Mutating a nanobody against a CYTH domain-containing protein

The target is a CYTH domain-containing protein from the Terrabacteria group.

Target sequence: MRNLELKVRCENEEKFRVIEWLAQEHGAIYMRTMKQRDTYFRVRQGRLKLREWWLEEPESFPLIKRSGHTEAEHEDELAGAELIYYKRPNKVGSRISDYDVKPELEPESLRSMLTKALRGTLVVVEKIRVLYEFGRTRIHLDTVKGLGTFVELETIIGKATSLEDAKTEHQIVITFLGLDILSPIASSYSDLLIHA

Starting nanobody, numbered sequentially along the chain: QVQLVESGGGLVQAGGSLRLSCAASGRDFSTYIMGWFRQAPGKERDIVAAISPVTGSTYYADSVKGRFTISRDNAKNTVYLQMNSLKPEDTAVYYCNAQAVDIVILKFYKSWGQGTQVTVSS

Predicted complex (target, then binder):
Amino acid sequence: MRNLELKVRCENEEKFRVIEWLAQEHGAIYMRTMKQRDTYFRVRQGRLKLREWWLEEPESFPLIKRSGHTEAEHEDELAGAELIYYKRPNKVGSRISDYDVKPELEPESLRSMLTKALRGTLVVVEKIRVLYEFGRTRIHLDTVKGLGTFVELETIIGKATSLEDAKTEHQIVITFLGLDILSPIASSYSDLLIHA
Amino acid sequence: QVQLVESGGGLVQAGGSLRLSCAASGRDFSTYIMGWFRQAPGKERDIVAAISPVTGSTYYADSVKGRFTISRDNAKNTVYLQMNSLKPEDTAVYYCNAQAVDIVILKFYKSWGQGTQVTVSS
Repeated sequence: MRNLELKVRCENEEKFRVIEWLAQEHGAIYMRTMKQRDTYFRVRQGRLKLREWWLEEPESFPLIKRSGHTEAEHEDELAGAELIYYKRPNKVGSRISDYDVKPELEPESLRSMLTKALRGTLVVVEKIRVLYEFGRTRIHLDTVKGLGTFVELETIIGKATSLEDAKTEHQIVITFLGLDILSPIASSYSDLLIHA
Repeated sequence: QVQLVESGGGLVQAGGSLRLSCAASGRDFSTYIMGWFRQAPGKERDIVAAISPVTGSTYYADSVKGRFTISRDNAKNTVYLQMNSLKPEDTAVYYCNAQAVDIVILKFYKSWGQGTQVTVSS
């Protein structure tokens, strides 16, 4: 799986909420709100993480209604987990990422095994993610514990979407969300937390 | 493609009211998200309010909620901003904005008006 990606920091909380409204009103579809816990492991190349997530109750405009923060770390039932390996160039602006994703049914056992095998965890990233989709583009509205608020776009590159078509759609989404005036981020959330 | 002309700006005392109008010319006015933005000297242009063409859903900046009302009249191809309880910090050039995505051809359309000055004196 390959994605064309952009990550920007959005320090203005009001602008973060207006981006949600713009996404929906330009035809992006609300999919879900998730709490995510990404456990990163030390690897020689790329990024290896175990992602665990929990679903929140659906609502229209979750960011507008929440005013941009998480109440408590209350967890009901794990909705899913995945082992994710990817490579991404460390450069500012839009870039291609190549992903391998494996569903995981027993994430605690896998986390323990990988912690032993890979000399511990590198970092744990916790976030609330609001997901919208526009065509092949995932619009991630992230509130990241210890880091603040970010917008991440992921446009799928595959047999139904050429690189050129992905670039065109990706740019349309950047433009109608007004992301071109925000600060693009080259670093992963894991890197930002390690160096914070 | 739509052309936008704002009107209704002017000088008003704090606590007063003003109604801005934005006349649109061109095809398909009823398909555009219409909005009002403002720019004070030395500051960036910020959203004030917006209104959806399909649902009639509205968005308001926190600084204007409860004081400003956006509305549209598709028969007149016009969008309005009713501004009540005006404050000196509302002083800015106000711009009308129109936006639409054609998802069939994957094209984004955006137009701005020339702007209208609103000045609120204490």

All structures and binding effects described here are predicted by computation, and none is measured.

Round 1 makes the mutation L106K in the binder's CDR3, and predicted affinity falls. The leucine lies against the target's F134, E169 and I172, whereas the lysine variant cannot be placed reliably on the target. Lysine could in principle pair with E169, but its charge probably suits the two hydrophobic neighbors poorly. The starting design remains the running best.

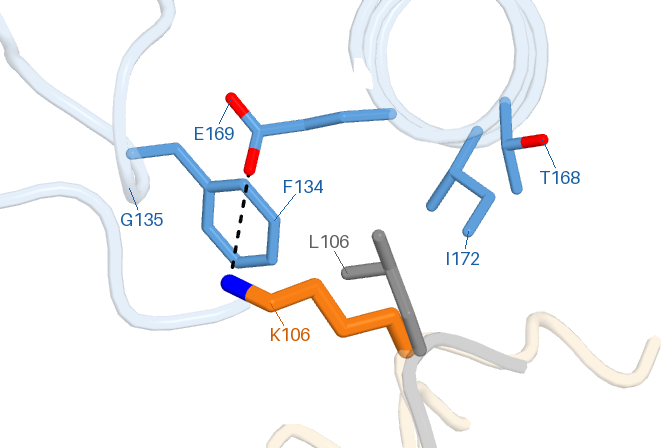
L106K near the target's F134, E169 and I172, with the old side chain gray, the new one orange and target residues blue. Only one of the repeated predictions is pictured each time, with dashes for its possible hydrogen bonds; the discussion ignores those that don't recur across predictions.

Round 2 tries Q99G, also in CDR3, and gives a much poorer predicted binder. The glutamine forms a hydrogen bond with the target's H26. Glycine has no side chain to do so, and the model finds no dependable binding position. Both the lost bond and a more flexible loop may contribute.

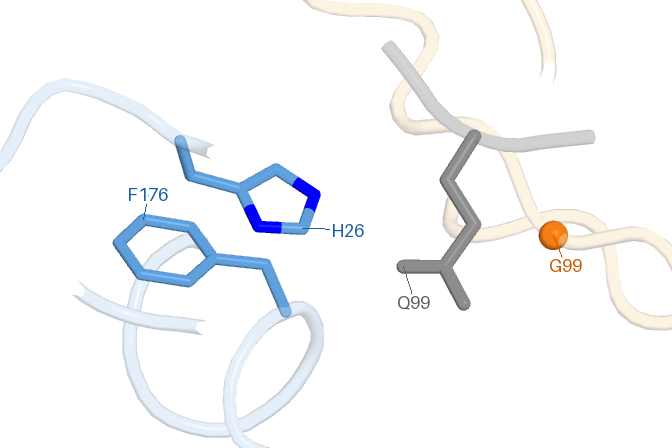
Q99G with the target's H26 and F176.

With S57G in CDR2, round 3 sees predicted affinity fall. The serine is hydrogen-bonded to the target's W21, and without it the arrangement of the complex becomes uncertain. A hydroxyl is a natural partner for the ring NH of tryptophan, so its removal is a plausible cause.

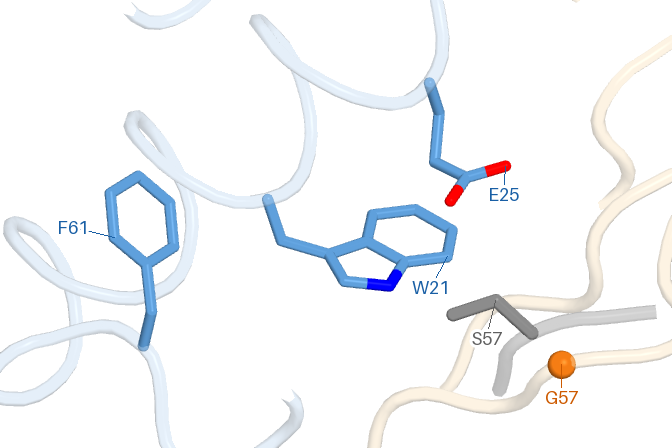
S57G with the target's W21 and E25.

Round 4 introduces I33K in CDR1, and predicted affinity falls steeply. The isoleucine rests on W21, E25 and H26 of a target helix, while the lysine variant has no trustworthy pose. As in round 1, a nearby glutamate is not enough to make lysine welcome, perhaps because the position needs a nonpolar surface against the rings.

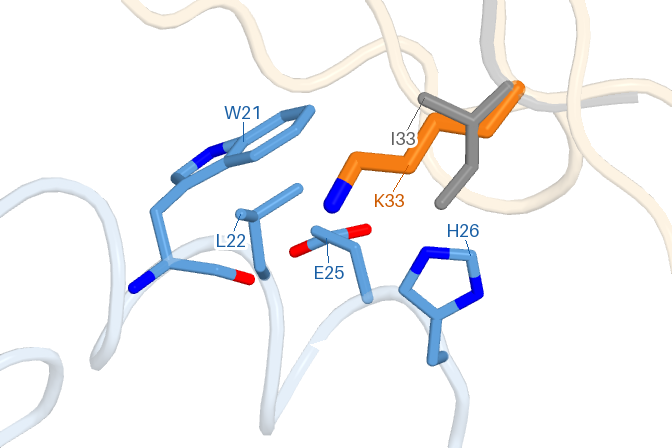
I33K, laid onto the earlier design's pose, with the target's W21, E25 and H26.

The CDR2 mutation S52Y, in round 5, yields a far poorer predicted binder. Serine here makes a hydrogen bond to the target's E25. Tyrosine also carries a hydroxyl, but at the end of a large ring that may not fit so close to the helix. No clear binding mode emerges.

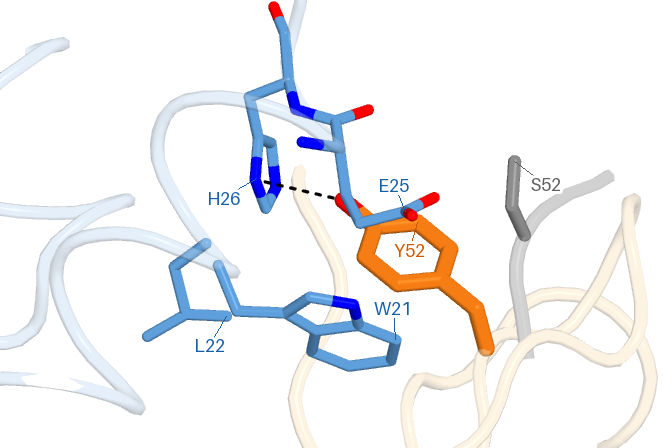
S52Y with the target's W21, E25 and H26.

In round 6, T55D in CDR2 makes predicted affinity fall sharply. The threonine only grazes the target's E25, yet the aspartate variant does not dock convincingly. Repulsion between two carboxylates is a likely reason: even a marginal position can matter once it carries a charge.

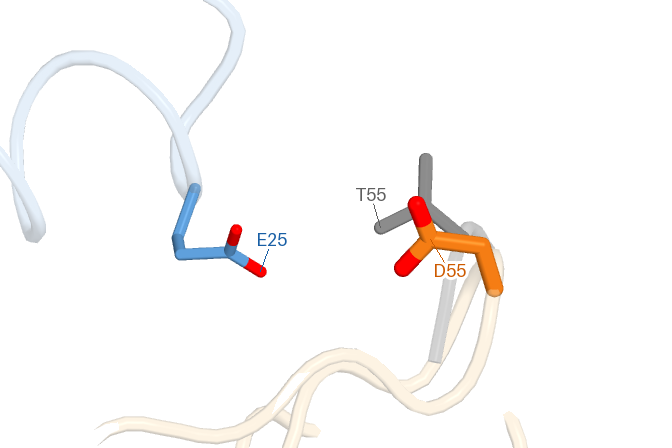
T55D with the target's E25.

Round 7 tests Q99P, a much poorer predicted binder with no well-defined pose. Like glycine, proline cannot reproduce the glutamine's hydrogen bond to the target's H26, and it also constrains the backbone. The two results suggest that the glutamine is useful, though they do not separate its bond from its effect on loop shape. The running best is still the starting design.

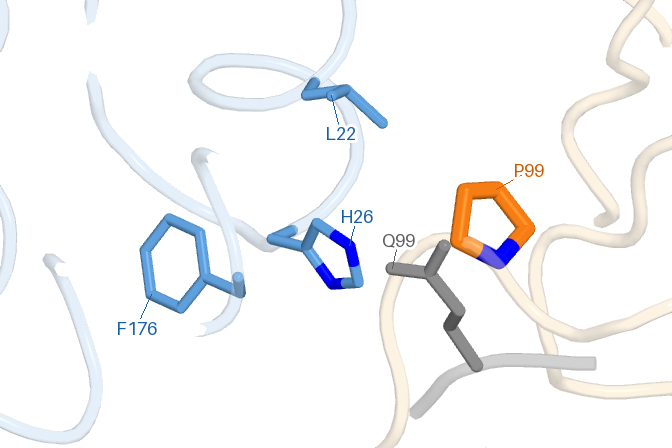
Q99P, laid onto the earlier design's pose, with the target's H26 and F176.

Round 8 makes S52G, and predicted affinity rises. The hydrogen bond to the target's E25 disappears, leaving glycine in only faint contact with W21 and E25, and the binder's framework residue I47 loses its contact with the target's V18. These losses do not explain the gain. Taken with the tyrosine result, it suggests that space at position 52 is worth more than the bond. S52G is carried forward in the new running best.

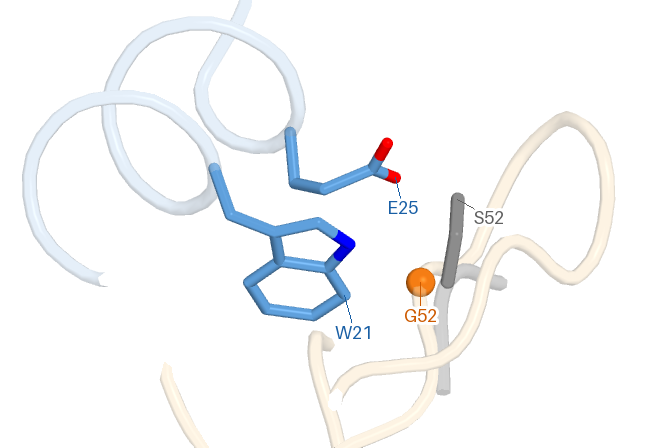
S52G with the target's W21 and E25.

Round 9 combines A50P and G52R in CDR2 with V101I in CDR3, and predicted affinity falls a long way. In the running best, A50 lies against the target's W21, G52 skims W21 and E25, and V101 contacts H26 and F176. The triple mutant cannot be positioned with confidence. Arginine may crowd position 52, proline may distort the backbone, or isoleucine may be too large, but no single mutation can be blamed.

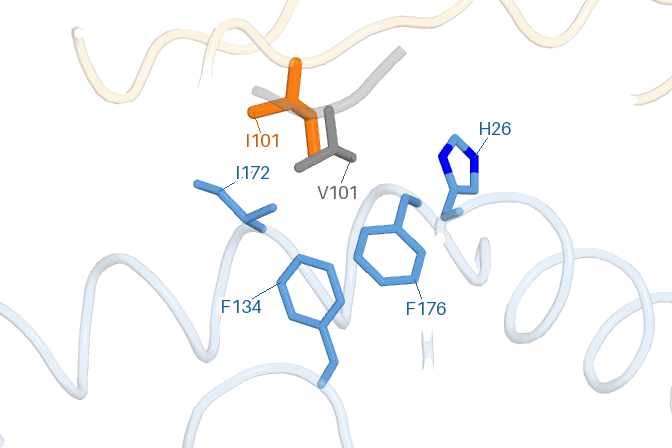
V101I, laid onto the earlier design's pose, with the target's H26, F134, I172 and F176.

I33G, in round 10, is a far poorer predicted binder. It removes the side chain that covers the target's W21, E25 and H26, and the modelled complex loses its definite form. Glycine probably leaves a gap here, so what helps at position 52 does not transfer to position 33.

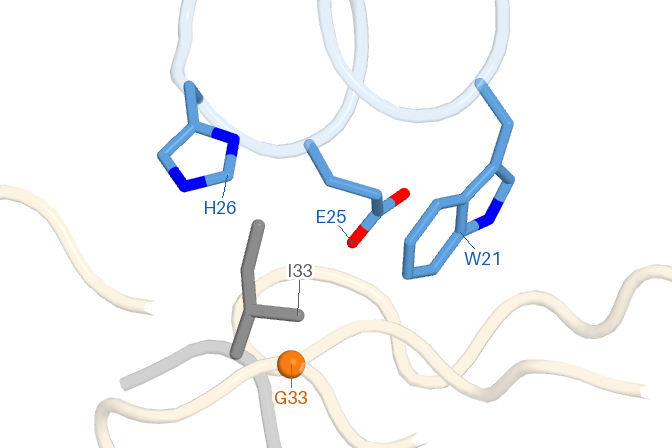
I33G with the target's W21, E25 and H26.

Predicted affinity falls in round 11 with L106F. In the running best the leucine now sits against the target's T168 and E169, and phenylalanine instead meets E169 and I172. The exchange of contacts does not clearly account for the loss. Since lysine also does worse, the site seems to prefer a moderately sized aliphatic group to either a charge or a rigid ring.

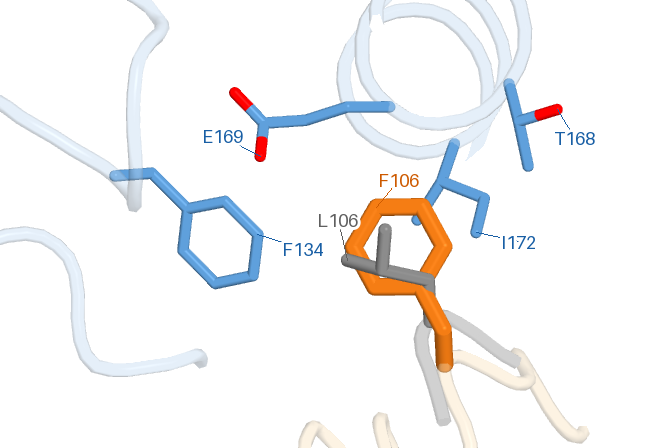
L106F with the target's T168, E169 and I172.

Round 12 tries G52L, and the result is a much poorer predicted binder. Where glycine just brushes the target's W21 and E25, leucine leaves the model without a reliable fit. Both a polar ring and an aliphatic branch have now fared badly here, which points to size as the problem.

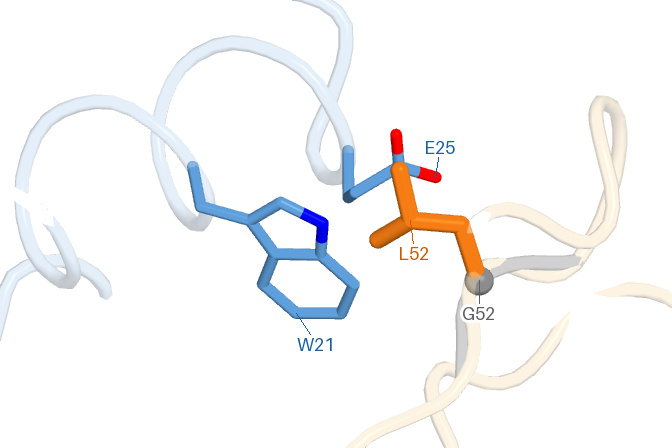
G52L, laid onto the earlier design's pose, with the target's W21 and E25.

In round 13, S57Y brings a large fall in predicted affinity. The variant has no settled position, so there is no sign that tyrosine can take over the serine's hydrogen bond to the target's W21. With glycine also unfavorable, position 57 appears to need a hydroxyl held close to the backbone.

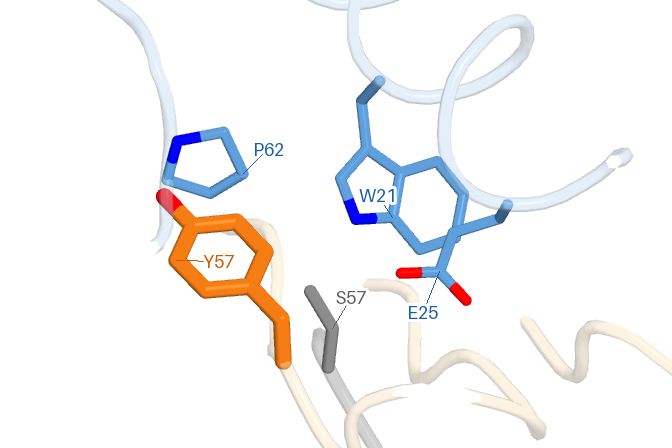
S57Y with the target's W21 and E25.

Round 14 makes Y59R in CDR2, and predicted affinity falls heavily. The tyrosine ring lies against the target's V18 and W21, while the arginine variant's placement is doubtful. Arginine likely replaces that broad hydrophobic contact poorly, and it may also be repelled by the target's R17.

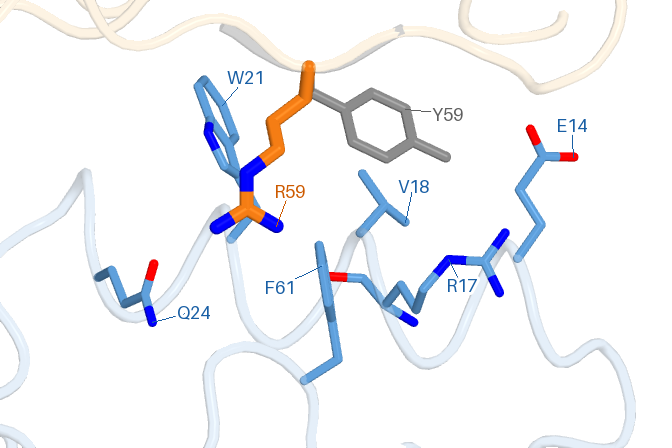
Y59R, laid onto the earlier design's pose, with the target's E14, R17, V18 and W21.

F108L in CDR3, the mutation of round 15, gives a better predicted binder. In the running best, phenylalanine contacts the target's T175 and F176. Leucine keeps T175 and trades F176 for I172. The smaller, more adaptable side chain may nest more easily against this helix while keeping the contact hydrophobic. The running best now carries S52G and F108L.

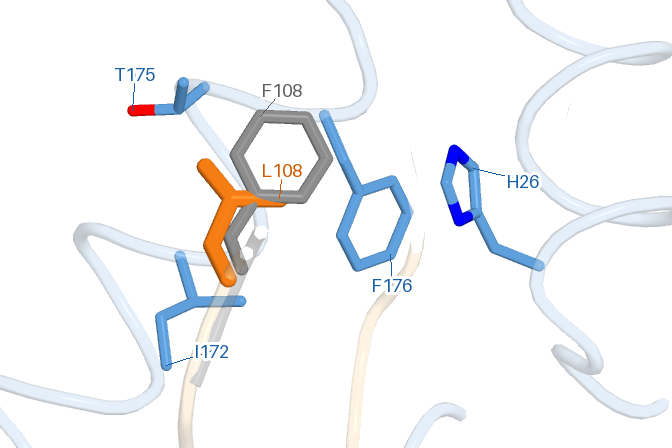
F108L with the target's I172, T175 and F176.

Round 16 tests I103R in CDR3, and predicted affinity is essentially unchanged. The isoleucine touches only the target's F134, on a strand. Arginine keeps that contact, lies against G27 and forms hydrogen bonds to the backbone of the target's H26 and G27. Elsewhere, the binder's L106 gains contact with the target's I172, but the binder's K65 approaches the like-charged target residue R17. That repulsion, or the cost of taking arginine out of water, may offset the new bonds. The mutation is not kept.

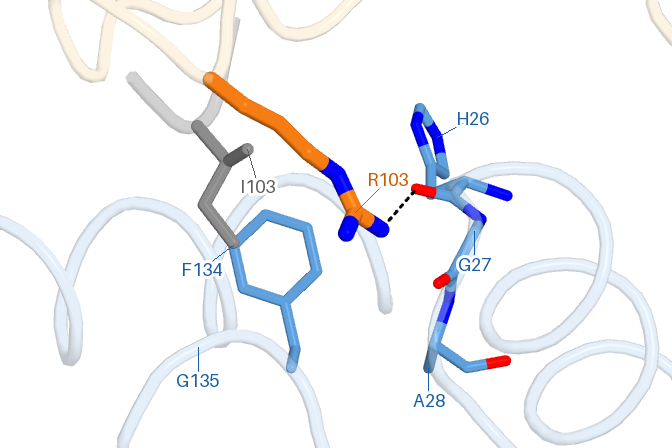
I103R with the target's H26, G27 and F134.

With I33L, round 17 produces a poorer predicted binder. Leucine retains the contacts with the target's W21 and H26 but meets L22 in place of E25. The loss is milder than with lysine or glycine, which suggests that nonpolar bulk supplies part of what is needed and that isoleucine's branching close to the backbone refines the fit.

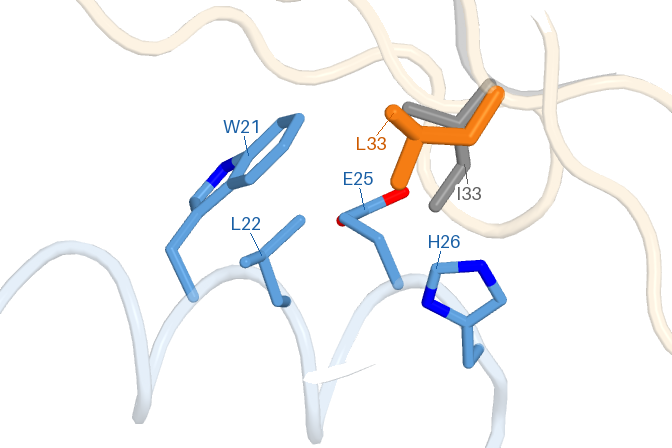
I33L with the target's W21, L22, E25 and H26.

Round 18 combines V54K in CDR2 with I103R and K110I in CDR3, and predicted affinity rises. Position 54 has no persistent target contact as either valine or lysine, and position 110 only grazes the target's T175 before and after. R103 keeps the isoleucine's contact with the target's F134 and adds a hydrogen bond to the backbone of G27. Elsewhere, the binder's Y59 gains a hydrogen bond to the target's E14, Q99 recovers its bond to H26, absent in the running best, and L108 reaches F176.

Because I103R alone makes no appreciable difference, the gain appears to need at least one of the other two mutations, though their shares cannot be separated. They may act indirectly, through loop shape or charge distribution. All three are carried forward.

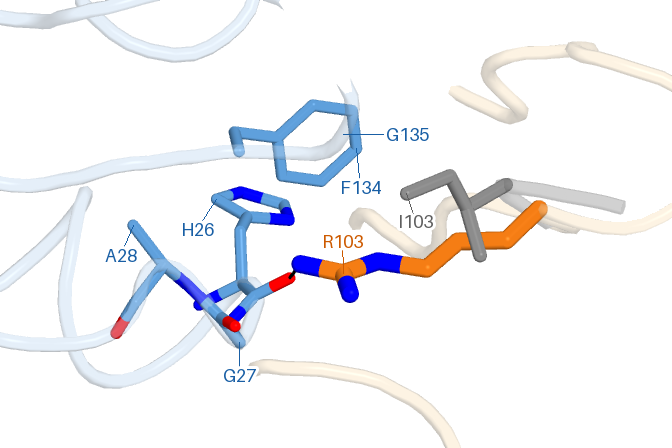
I103R with the target's H26, G27 and F134.

The design from round 18 is the best overall, carrying S52G, V54K, I103R, F108L and K110I. It is a far better predicted binder than the starting nanobody, and its modelled interface is of moderate confidence.

Final sequence: QVQLVESGGGLVQAGGSLRLSCAASGRDFSTYIMGWFRQAPGKERDIVAAIGPKTGSTYYADSVKGRFTISRDNAKNTVYLQMNSLKPEDTAVYYCNAQAVDRVILKLYISWGQGTQVTVSS

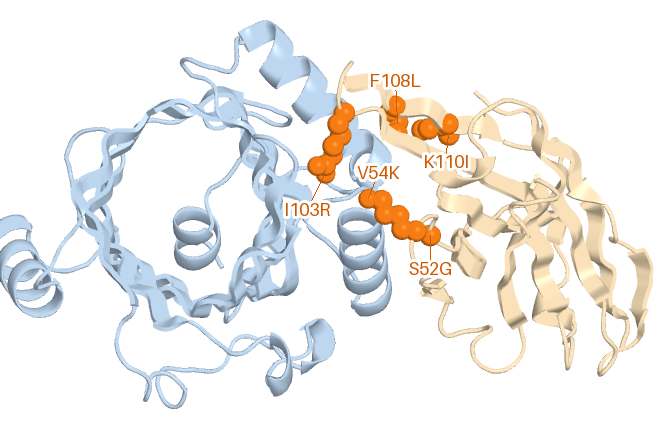
The whole final complex, with the target pale blue, the binder pale orange and side chains that differ from the start as orange spheres.

The predictions favor a binder that fits closely over two helical stretches of the target. Around the target's V18, W21, E25 and H26, they favor isoleucine at binder position 33, glycine at 52, a short hydroxyl side chain at 57 and a tyrosine ring at 59, with glutamine at 99 to reach H26. The binder's I47 and A50 add nonpolar contacts, and its D62 forms a salt bridge with the target's R17, although none of these three is tested alone. Over the target's I172, T175 and F176, the predictions favor leucine rather than phenylalanine at binder positions 106 and 108, with V101 alongside. Binder position 103 accepts either isoleucine or arginine against the target's F134.

The predictions disfavor bulk at binder positions 52 and 57, glycine at 33, 57 or 99, and proline at 99. They also disfavor positive charge at the packing positions 33, 59 and 106, and an acid at 55 beside the target's E25. On this surface, a side chain that fits the available space appears to count for more than an extra hydrogen bond.